Residue-level determinants of predicted binding for a three-helix minibinder against uroporphyrin-III C-methyltransferase

The surface covered by the binder is a mostly basic patch in which lysines and arginines surround two exposed tryptophans, with a leucine, an isoleucine and one aspartate among them. It belongs to a bacterial protein annotated as uroporphyrin-III C-methyltransferase, and the sequence shown may be a single domain of it. The binder is a 70-residue minibinder. All structures and binding outcomes given here are computed estimates, and only experiments could confirm them.

Target sequence: MASFVLKRVYEQPAATDGKRILVDRLWPRGISKEKAHIDLWLKEIAPSDALRKQFHGKPDDWDAFCGAYADELTSETAQVAARELAQHLREGPVTLLYAARDEERNNAVALKIWLEKQGSLR
Starting binder sequence: MTAEEALDYWFESEGMSALFDSFIAAVEATTEAELERQGLGEDDYDLAYMDAYYYLLPQKYAAYLEREGQ

Co-folded model of the target and the binder:
């Protein structure tokens, strides 16, 4: 039963990470391309800049954020990216990388929840 | 080709890593300078970074095109 693993981009890379895919729109602060060990920077699946702005500093609005992000994920561009993620998971372990300090309420968590709902509807 | 597509190319190409890292370094430096100028702290870093990113990307793209003689 394969599922996406979530990891902060700043944690030490491990061989067990498999394909390391960054799901933030903007490059993480304070880490070089070489040190990040990112196999794919999948900006197309990240929340829009408008959405990031709207919910900046508003952790209590988590449910609203997840709903708005799920709406963005219905776009053709995001759907292409989601299919690419699904294909990588069929090929081996996949770790979704993110920069946010809040490990429980961030875009990668929201994305994983959304992806799990899509996968259960095959 | 757009500036965003150029950034993707700089990231994906091993021959372009210095240009990619230079762009990111410039964004970070500009962000820090802007926070200092406004008397803002870490809570404002992410929004300032976004502003700096979109301010600098077209400039770096134009410089890249000029170097290529295109």
């Amino acid at each position: 039963m394969a599922s996406f693993v979530l990891k902060r981009v700043y944690e030490q890379p491990a061989a067990t990470d498999g394909k390391r895919i960054l799901v933030d729109r903007l490059w993480p602060r304070g880490i070089s391309k070489e040190k990040a060990h990112i196999d794919l920077w999948l900006k197309e699946i990240a929340p829009s800049d408008a959405l990031r702005k709207q919910f900046h500093g508003k952790p209590d609005d988590w449910d609203a954020f997840c709903g708005a992000y799920a709406d963005e994920l219905t776009s053709e561009t995001a759907q292409v990216a989601a299919r690419e993620l699904a294909q990588h998971l069929r090929e081996g372990p996949v770790t979704l990388l993110y920069a946010a300090r809040d490990e429980e309420r961030n875009n990668a968590v929201a994305l994983k929840i959304w992806l799990e709902k899509q996968g259960s509807l095959r | 080709m757009t500036a965003e597509e150029a950034l993707d190319y700089w990231f994906e190409s091993e021959g372009m890593s210095a240009l990619f890292d230079s762009f990111i370094a410039a964004v970070e430096a500009t962000t820090e300078a802007e926070l200092e100028r406004q008397g803002l702290g870490e809570d404002d870093y992410d929004l300032a970074y976004m502003d700096a990113y979109y301010y600098l990307l077209p400039q770096k793209y134009a410089a890249y095109l000029e170097r290529e003689g295109q």

On the target, the patch combines a loop (Leu26, Trp27, Pro28, Arg29, Gly30) with Ile38, Trp41, His56 and Arg101 in other loops, and with the helix residues Lys33, Glu34, Lys43, Asp49, Arg52 and Lys53. In the starting model, helix 1 of the binder places Phe11 on target Trp27, Lys33, Ile38 and Trp41, while binder Glu4 and Asp8 form salt bridges with target Lys43. Helix 2 adds binder Phe20 and Ile24 against target Trp27. Helix 3 contributes a long row of contacts, from binder Glu42 to Tyr54, along target Leu26, Arg29, Asp49, Arg52, Lys53 and His56.

The first variant carries p.Ser17Thr, on helix 2. As far as binding the target goes, the substitution is predicted to be neutral, and the best design so far is unchanged. Ser17 hydrogen-bonds to target Lys33, and Thr17 does the same, probably because both side chains carry a hydroxyl. The salt bridge from binder Glu4 to target Lys43 is absent from this model, at no apparent cost.

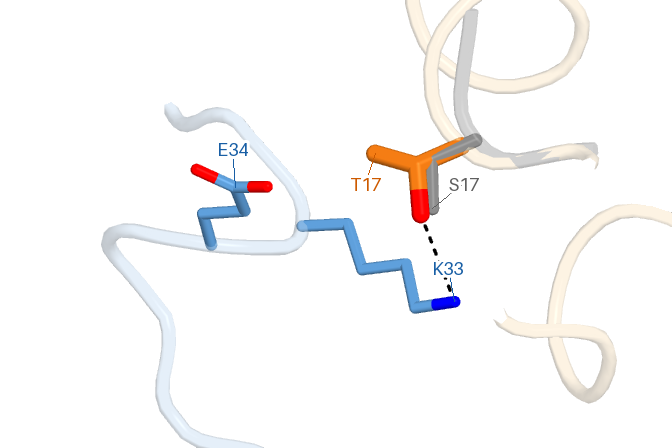
Close-up of p.Ser17Thr with target residues Lys33 and Glu34; the old side chain is gray, the new one orange and the target's residues blue. Here and below, any dashes link polar atoms that lie close in one sampled model; the text follows the consensus of the predictions, so the two can differ.

The next variant carries p.Glu42Arg, on helix 3. Against the target, it is predicted to perform on par with the best design so far, which stays as it was. Glu42 forms a salt bridge with target Arg29; Arg42, with the same charge as its former partner, has no steady contact with the target. The salt bridge therefore seems to contribute little to the predicted binding.

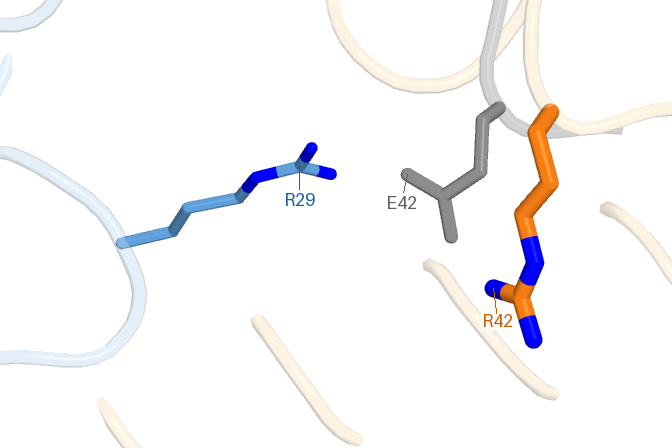
Close-up of p.Glu42Arg with target residue Arg29.

At position 50, in the middle of helix 3, the substitution is p.Met50Tyr. Against the best design so far, it likely loses on binding, and it is not carried forward. Met50 lies against target Leu26, Asp49, Arg52 and Lys53. Tyr50 hydrogen-bonds to Asp49 and still touches Lys53, but it gives up Leu26 and Arg52. Binder Tyr53 also loses Leu26, and binder Leu47 loses His56. The bulkier, more rigid ring may fit this spot less well than the flexible methionine.

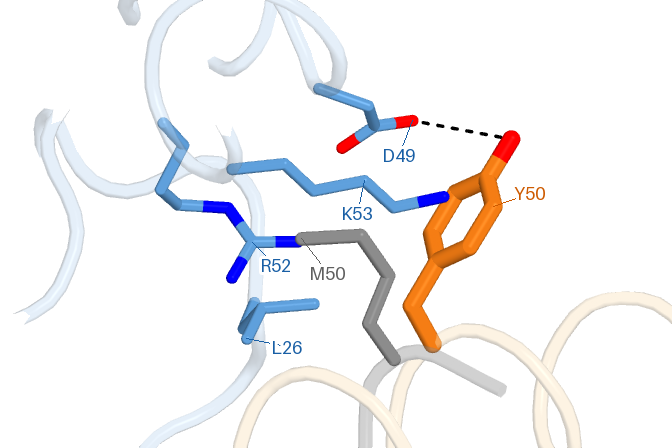
Close-up of p.Met50Tyr with target residues Leu26, Asp49, Arg52 and Lys53.

In helix 1, the substitution p.Leu7Tyr follows. Binding is predicted to worsen, and Leu7 is retained. Leu7 makes only slight contact with target Trp41 and Lys43, whereas Tyr7 rests firmly on Trp41. Elsewhere, binder Glu4 exchanges target Lys43 for Arg25, and the backbone hydrogen bond from binder Ser13 to Lys33 disappears. The larger side chain may disturb its surroundings, but the contacts do not settle the matter.

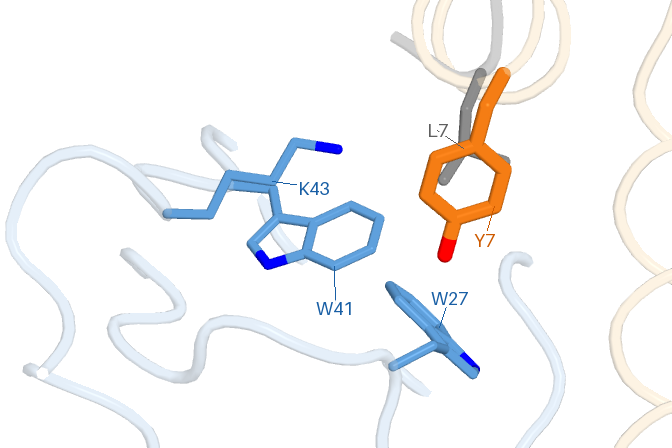
Close-up of p.Leu7Tyr with target residues Trp27, Trp41 and Lys43.

Near the end of helix 3, the substitution is p.Tyr54Trp. This variant shows better predicted binding and becomes the best design so far, so Trp54 is present in every later variant unless position 54 itself changes. Tyr54 packs against target Leu26 and Asp49 and hydrogen-bonds to Asp49. Trp54 keeps the hydrogen bond and the Leu26 contact, and adds packing on Arg25. Binder Glu4 now pairs with Arg25 instead of Lys43, while the hydrogen bonds of binder Ser13 and Asp21 to Lys33 are lost. The larger aromatic surface is a plausible reason for the gain.

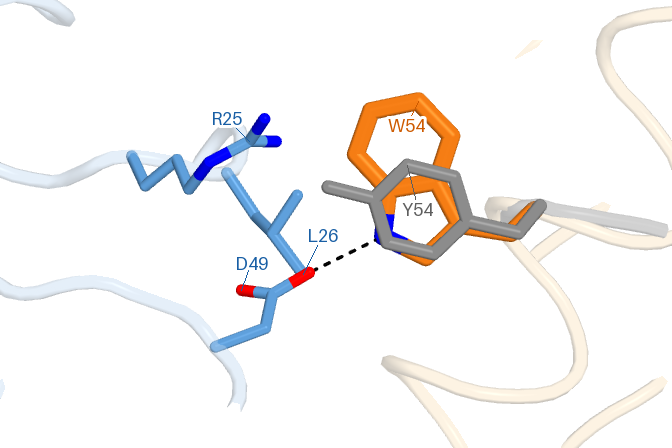
Close-up of p.Tyr54Trp with target residues Arg25, Leu26 and Asp49.

The neighboring position is altered by p.Tyr53Ile. Carrying it, the binder is predicted to form an interaction far weaker than that of the best design so far, which keeps Tyr53. The tyrosine packs on target Leu26; the isoleucine scarcely reaches it. Binder Trp54 also loses its packing on Arg25 and Leu26, and new contacts from binder Ser13 and Ser17 to Lys33 do not compensate. Loss of the large aromatic side chain probably weakens this end of the helix.

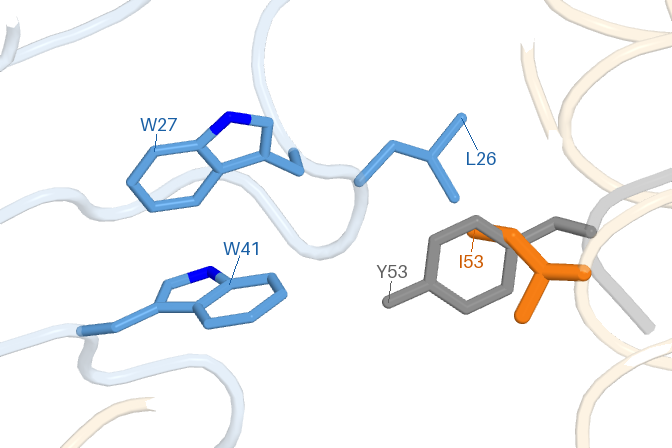
Close-up of p.Tyr53Ile with target residues Leu26, Trp27 and Trp41.

At position 47, on helix 3, the substitution is p.Leu47Tyr. As far as binding the target goes, it is predicted to be detrimental, and Leu47 remains. Leu47 packs on target Lys53 and His56. Tyr47 does so too, and its side chain adds a hydrogen bond to the backbone of Lys53, but the salt bridge between binder Asp51 and Lys53 is lost. The extra bulk may be poorly accommodated, although the local contacts alone do not show it.

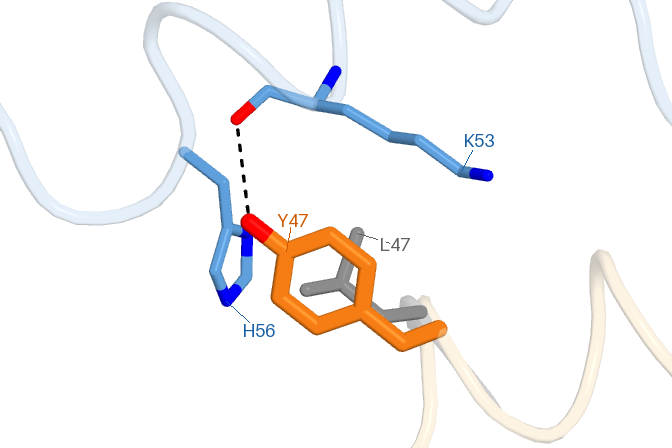
Close-up of p.Leu47Tyr with target residues Lys53 and His56.

Helix 1 is altered near its start by p.Glu4Tyr. Against the target, this variant is predicted to perform worse than the best design so far, and Glu4 stays. The glutamate forms a salt bridge with target Arg25, whereas the tyrosine has no steady contact with the target. Binder Trp54 also stops packing on Arg25. Removing a negative charge from a basic area is a reasonable explanation.

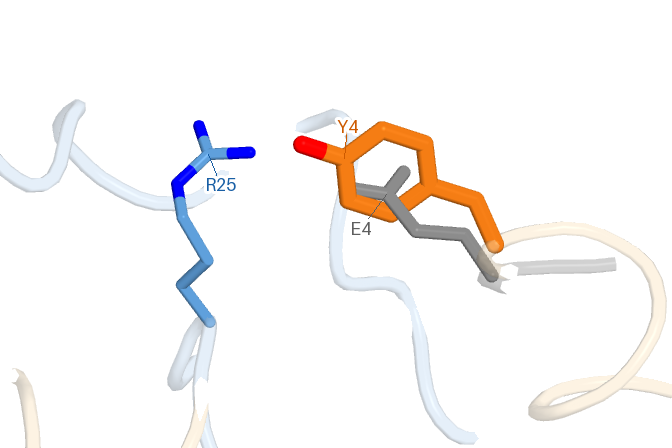
Close-up of p.Glu4Tyr with target residue Arg25.

Position 47 is substituted again, this time by p.Leu47Met. Against the best design so far, it likely ties on binding, and leucine is kept. Both side chains pack on target Lys53 and His56, and no other contact changes. Methionine is also hydrophobic and close to leucine in size, which fits the result.

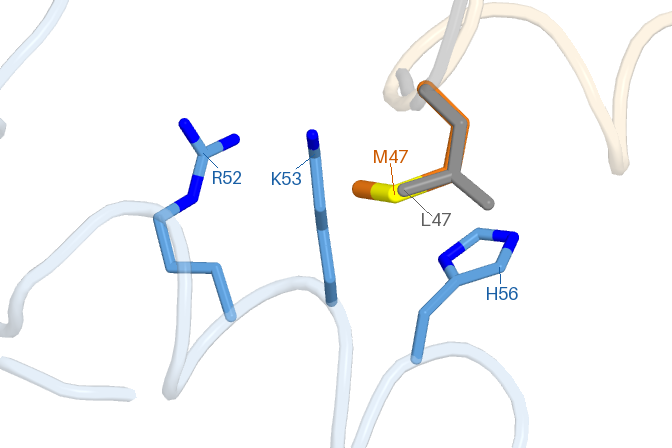
Close-up of p.Leu47Met with target residues Arg52, Lys53 and His56.

The substitution p.Phe11Ile alters the main aromatic contact of helix 1. Binding is predicted to worsen, and Phe11 is retained. The phenylalanine packs on target Trp27, Lys33, Ile38 and Trp41; the isoleucine holds all of these except Ile38, and the backbone hydrogen bond to Lys33 persists. The salt bridge from binder Asp51 to Lys53 is lost as well. The smaller, non-aromatic side chain probably fills the space between the tryptophans less completely.

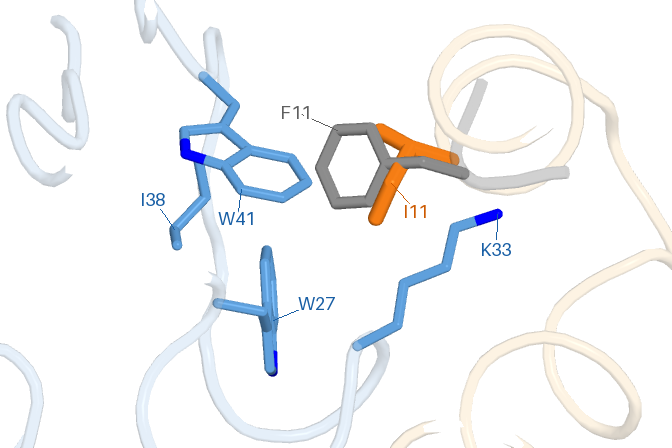
Close-up of p.Phe11Ile with target residues Trp27, Lys33, Ile38 and Trp41.

Position 53 is revisited with p.Tyr53Met. The variant shows poorer predicted binding, and Tyr53 is kept. Met53 still packs on target Leu26, and there are even new contacts from binder Leu7 to Trp41 and from the backbone of binder Trp10 to Lys33. Since contact with Leu26 survives, the aromatic character of tyrosine may matter here beyond simple hydrophobic cover.

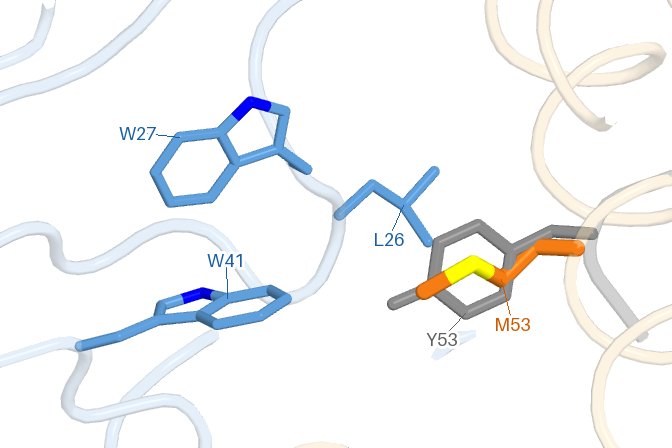
Close-up of p.Tyr53Met with target residues Leu26, Trp27 and Trp41.

Also on helix 3, the substitution p.Tyr49Asn follows. Carrying it, the binder is predicted to form an interaction that matches that of the best design so far, which is left unchanged. Tyr49 packs on target Leu26, and its side chain hydrogen-bonds to the backbone of Trp27; Asn49 has little more than a glancing contact with Leu26. The salt bridges of binder Glu4 and Asp51 are lost too. New contacts from binder Leu7 to Trp41 and binder Trp10 to Lys33 may offset this, but the tie is not fully explained.

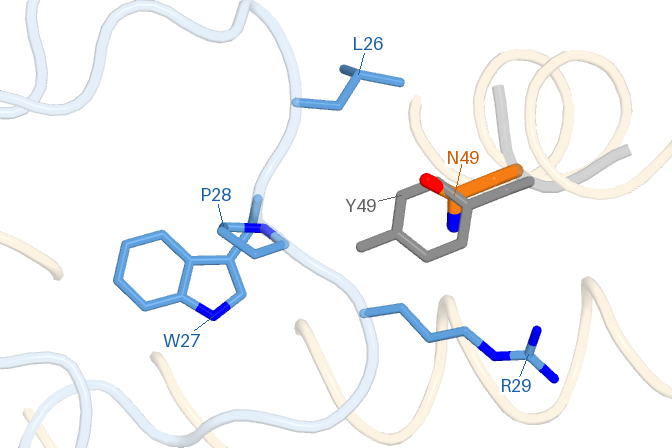
Close-up of p.Tyr49Asn with target residues Leu26, Trp27, Pro28 and Arg29.

At the end of helix 1, the substitution is p.Glu12Gln. As far as binding the target goes, it is predicted to be neutral, and Glu12 stays. Both side chains make only slight contact with target Lys33, so removing the charge has little to disrupt. The backbone of binder Ser13 gains a hydrogen bond to Lys33.

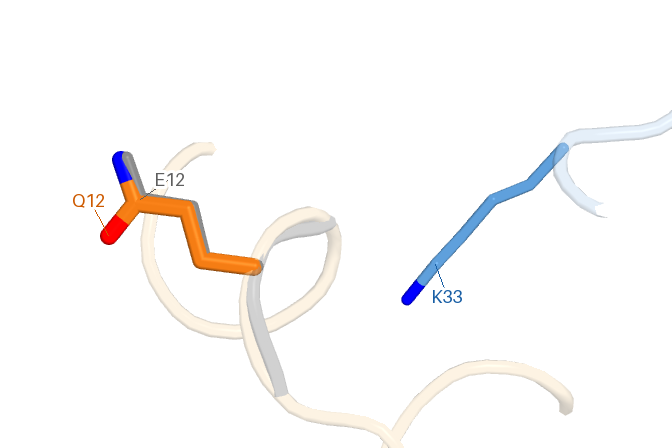
Close-up of p.Glu12Gln with target residue Lys33.

The same position then receives a hydrophobic side chain through p.Glu12Ile. Against the target, this variant is predicted to perform on par with the best design so far, which again does not change. Ile12 touches Lys33 as lightly as Glu12 does, and the same Ser13 hydrogen bond appears. The position is probably too marginal to the interface for its chemistry to count for much.

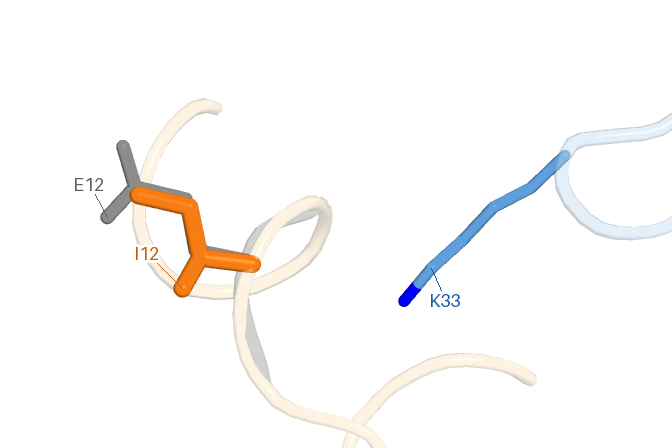
Close-up of p.Glu12Ile with target residue Lys33.

On helix 2, the substitution is p.Asp21Ala. Against the best design so far, it likely wins on binding, and it is carried forward alongside Trp54. Asp21 only grazes target Ser32 and Lys33, and Ala21 has no steady contact at all. Binder Phe20 and Glu28 also lose packing on Lys33 and Arg29, respectively, so the contacts do not explain the gain. Alanine favors helices, which might help the binder hold its shape.

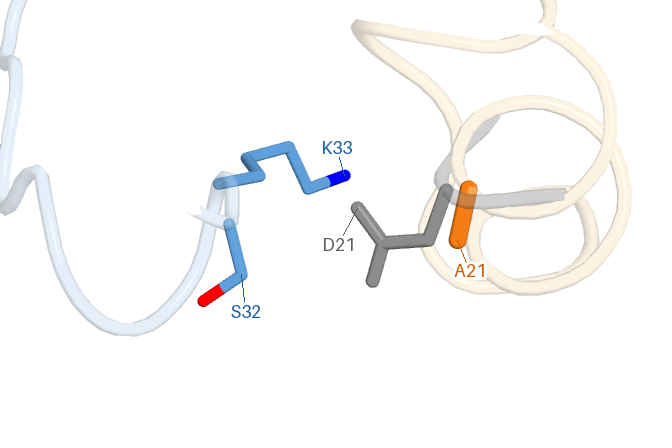
Close-up of p.Asp21Ala with target residues Ser32 and Lys33.

Helix 1 is altered next by p.Asp8Tyr. Binding is predicted to worsen greatly, and Asp8 is retained. The aspartate forms a salt bridge with target Lys43. With tyrosine in its place, the model no longer settles on a reliable placement of the binder, so no new contacts can be read. Losing the negative charge opposite a lysine is a likely contributor.

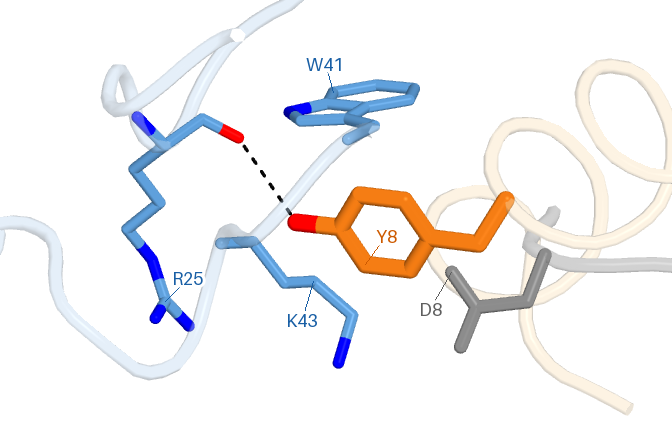
Close-up of p.Asp8Tyr with target residues Arg25, Trp41 and Lys43.

Position 54 is substituted once more, by p.Trp54Asp. The variant shows far poorer predicted binding, and Trp54 stays. The tryptophan packs on target Leu26 and hydrogen-bonds to Asp49. Asp54 forms a salt bridge with Arg25 but sits near Asp49, which has the same charge. Further salt bridges appear from binder Glu4 to Lys43 and binder Asp43 to Arg101, yet they do not make up for the lost aromatic packing and the likely repulsion.

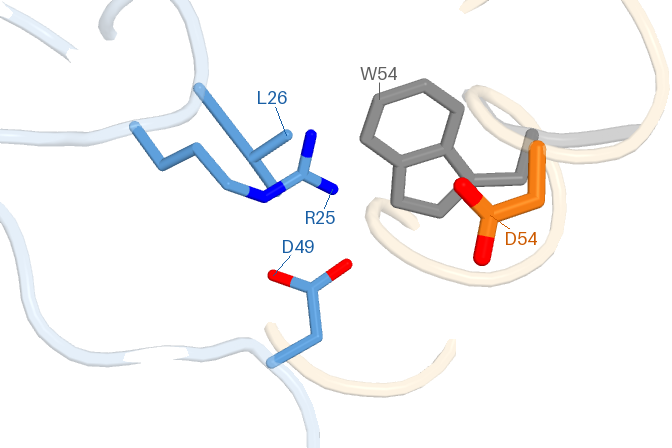
Close-up of p.Trp54Asp with target residues Arg25, Leu26 and Asp49.

The substitution p.Leu47Tyr returns, now in the background containing both Trp54 and Ala21. Carrying it, the binder is predicted to form an interaction far weaker than that of the best design so far, and Leu47 is kept. Tyr47 still packs on target Lys53 and His56, and no other contact is lost. As before, the size or polarity of tyrosine may be unsuited to this site, but the contacts do not account for so large a loss.

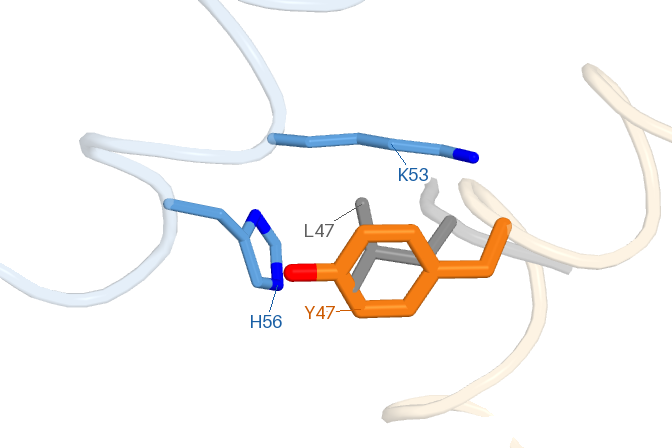
Close-up of p.Leu47Tyr with target residues Lys53 and His56.

The last variant carries p.Met50Ala. As far as binding the target goes, it is predicted to be strongly detrimental, and Met50 remains. The methionine packs on target Leu26, Asp49, Arg52 and Lys53; the alanine barely meets Leu26 and Arg52. Binder Phe20 and Ile24 also lose their contacts with Trp27, despite new ones from binder Leu7 and Trp10. The short side chain probably leaves a gap.

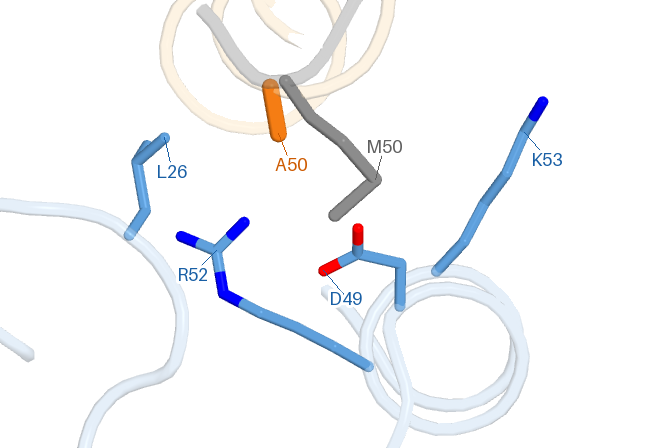
Close-up of p.Met50Ala with target residues Leu26, Asp49, Arg52 and Lys53.

The overall best design therefore combines p.Tyr54Trp and p.Asp21Ala, and is predicted to bind far better than the starting design.

Final binder sequence: MTAEEALDYWFESEGMSALFASFIAAVEATTEAELERQGLGEDDYDLAYMDAYWYLLPQKYAAYLEREGQ

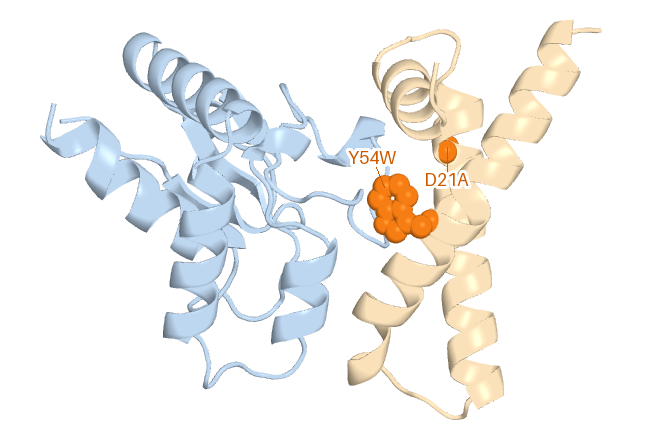
The whole final complex, with the target in pale blue, the binder in pale orange, and the side chains that differ from the start shown as orange spheres.

Taken together, the predictions favor a binder that meets this target with aromatic and hydrophobic side chains at the center and negative charge facing the lysines. On helix 1, phenylalanine is preferred to isoleucine at position 11, between target Trp27 and Trp41, and leucine to tyrosine at position 7. Acidic residues are preferred to tyrosine at positions 4 and 8, near target Arg25 and Lys43, although the salt bridge of Glu4 shifts between partners and is sometimes absent without cost.

On helix 3, position 54 favors a large aromatic side chain that can also hydrogen-bond to target Asp49, with tryptophan ahead of tyrosine; an aspartate there is best avoided. Position 53 favors tyrosine over methionine or isoleucine. Position 50 favors the long, flexible methionine, with both tyrosine and alanine predicted to be worse. Position 47 accepts leucine or methionine but not tyrosine.

Other positions are more forgiving. Serine and threonine are equivalent at position 17, position 12 tolerates charged, polar and hydrophobic side chains, and neither Glu42 nor Tyr49 appears essential despite its visible contacts. At position 21, alanine is favored over aspartate for reasons the contacts leave open. A new contact is thus no guarantee of a predicted gain, and a lost one does not always carry a penalty.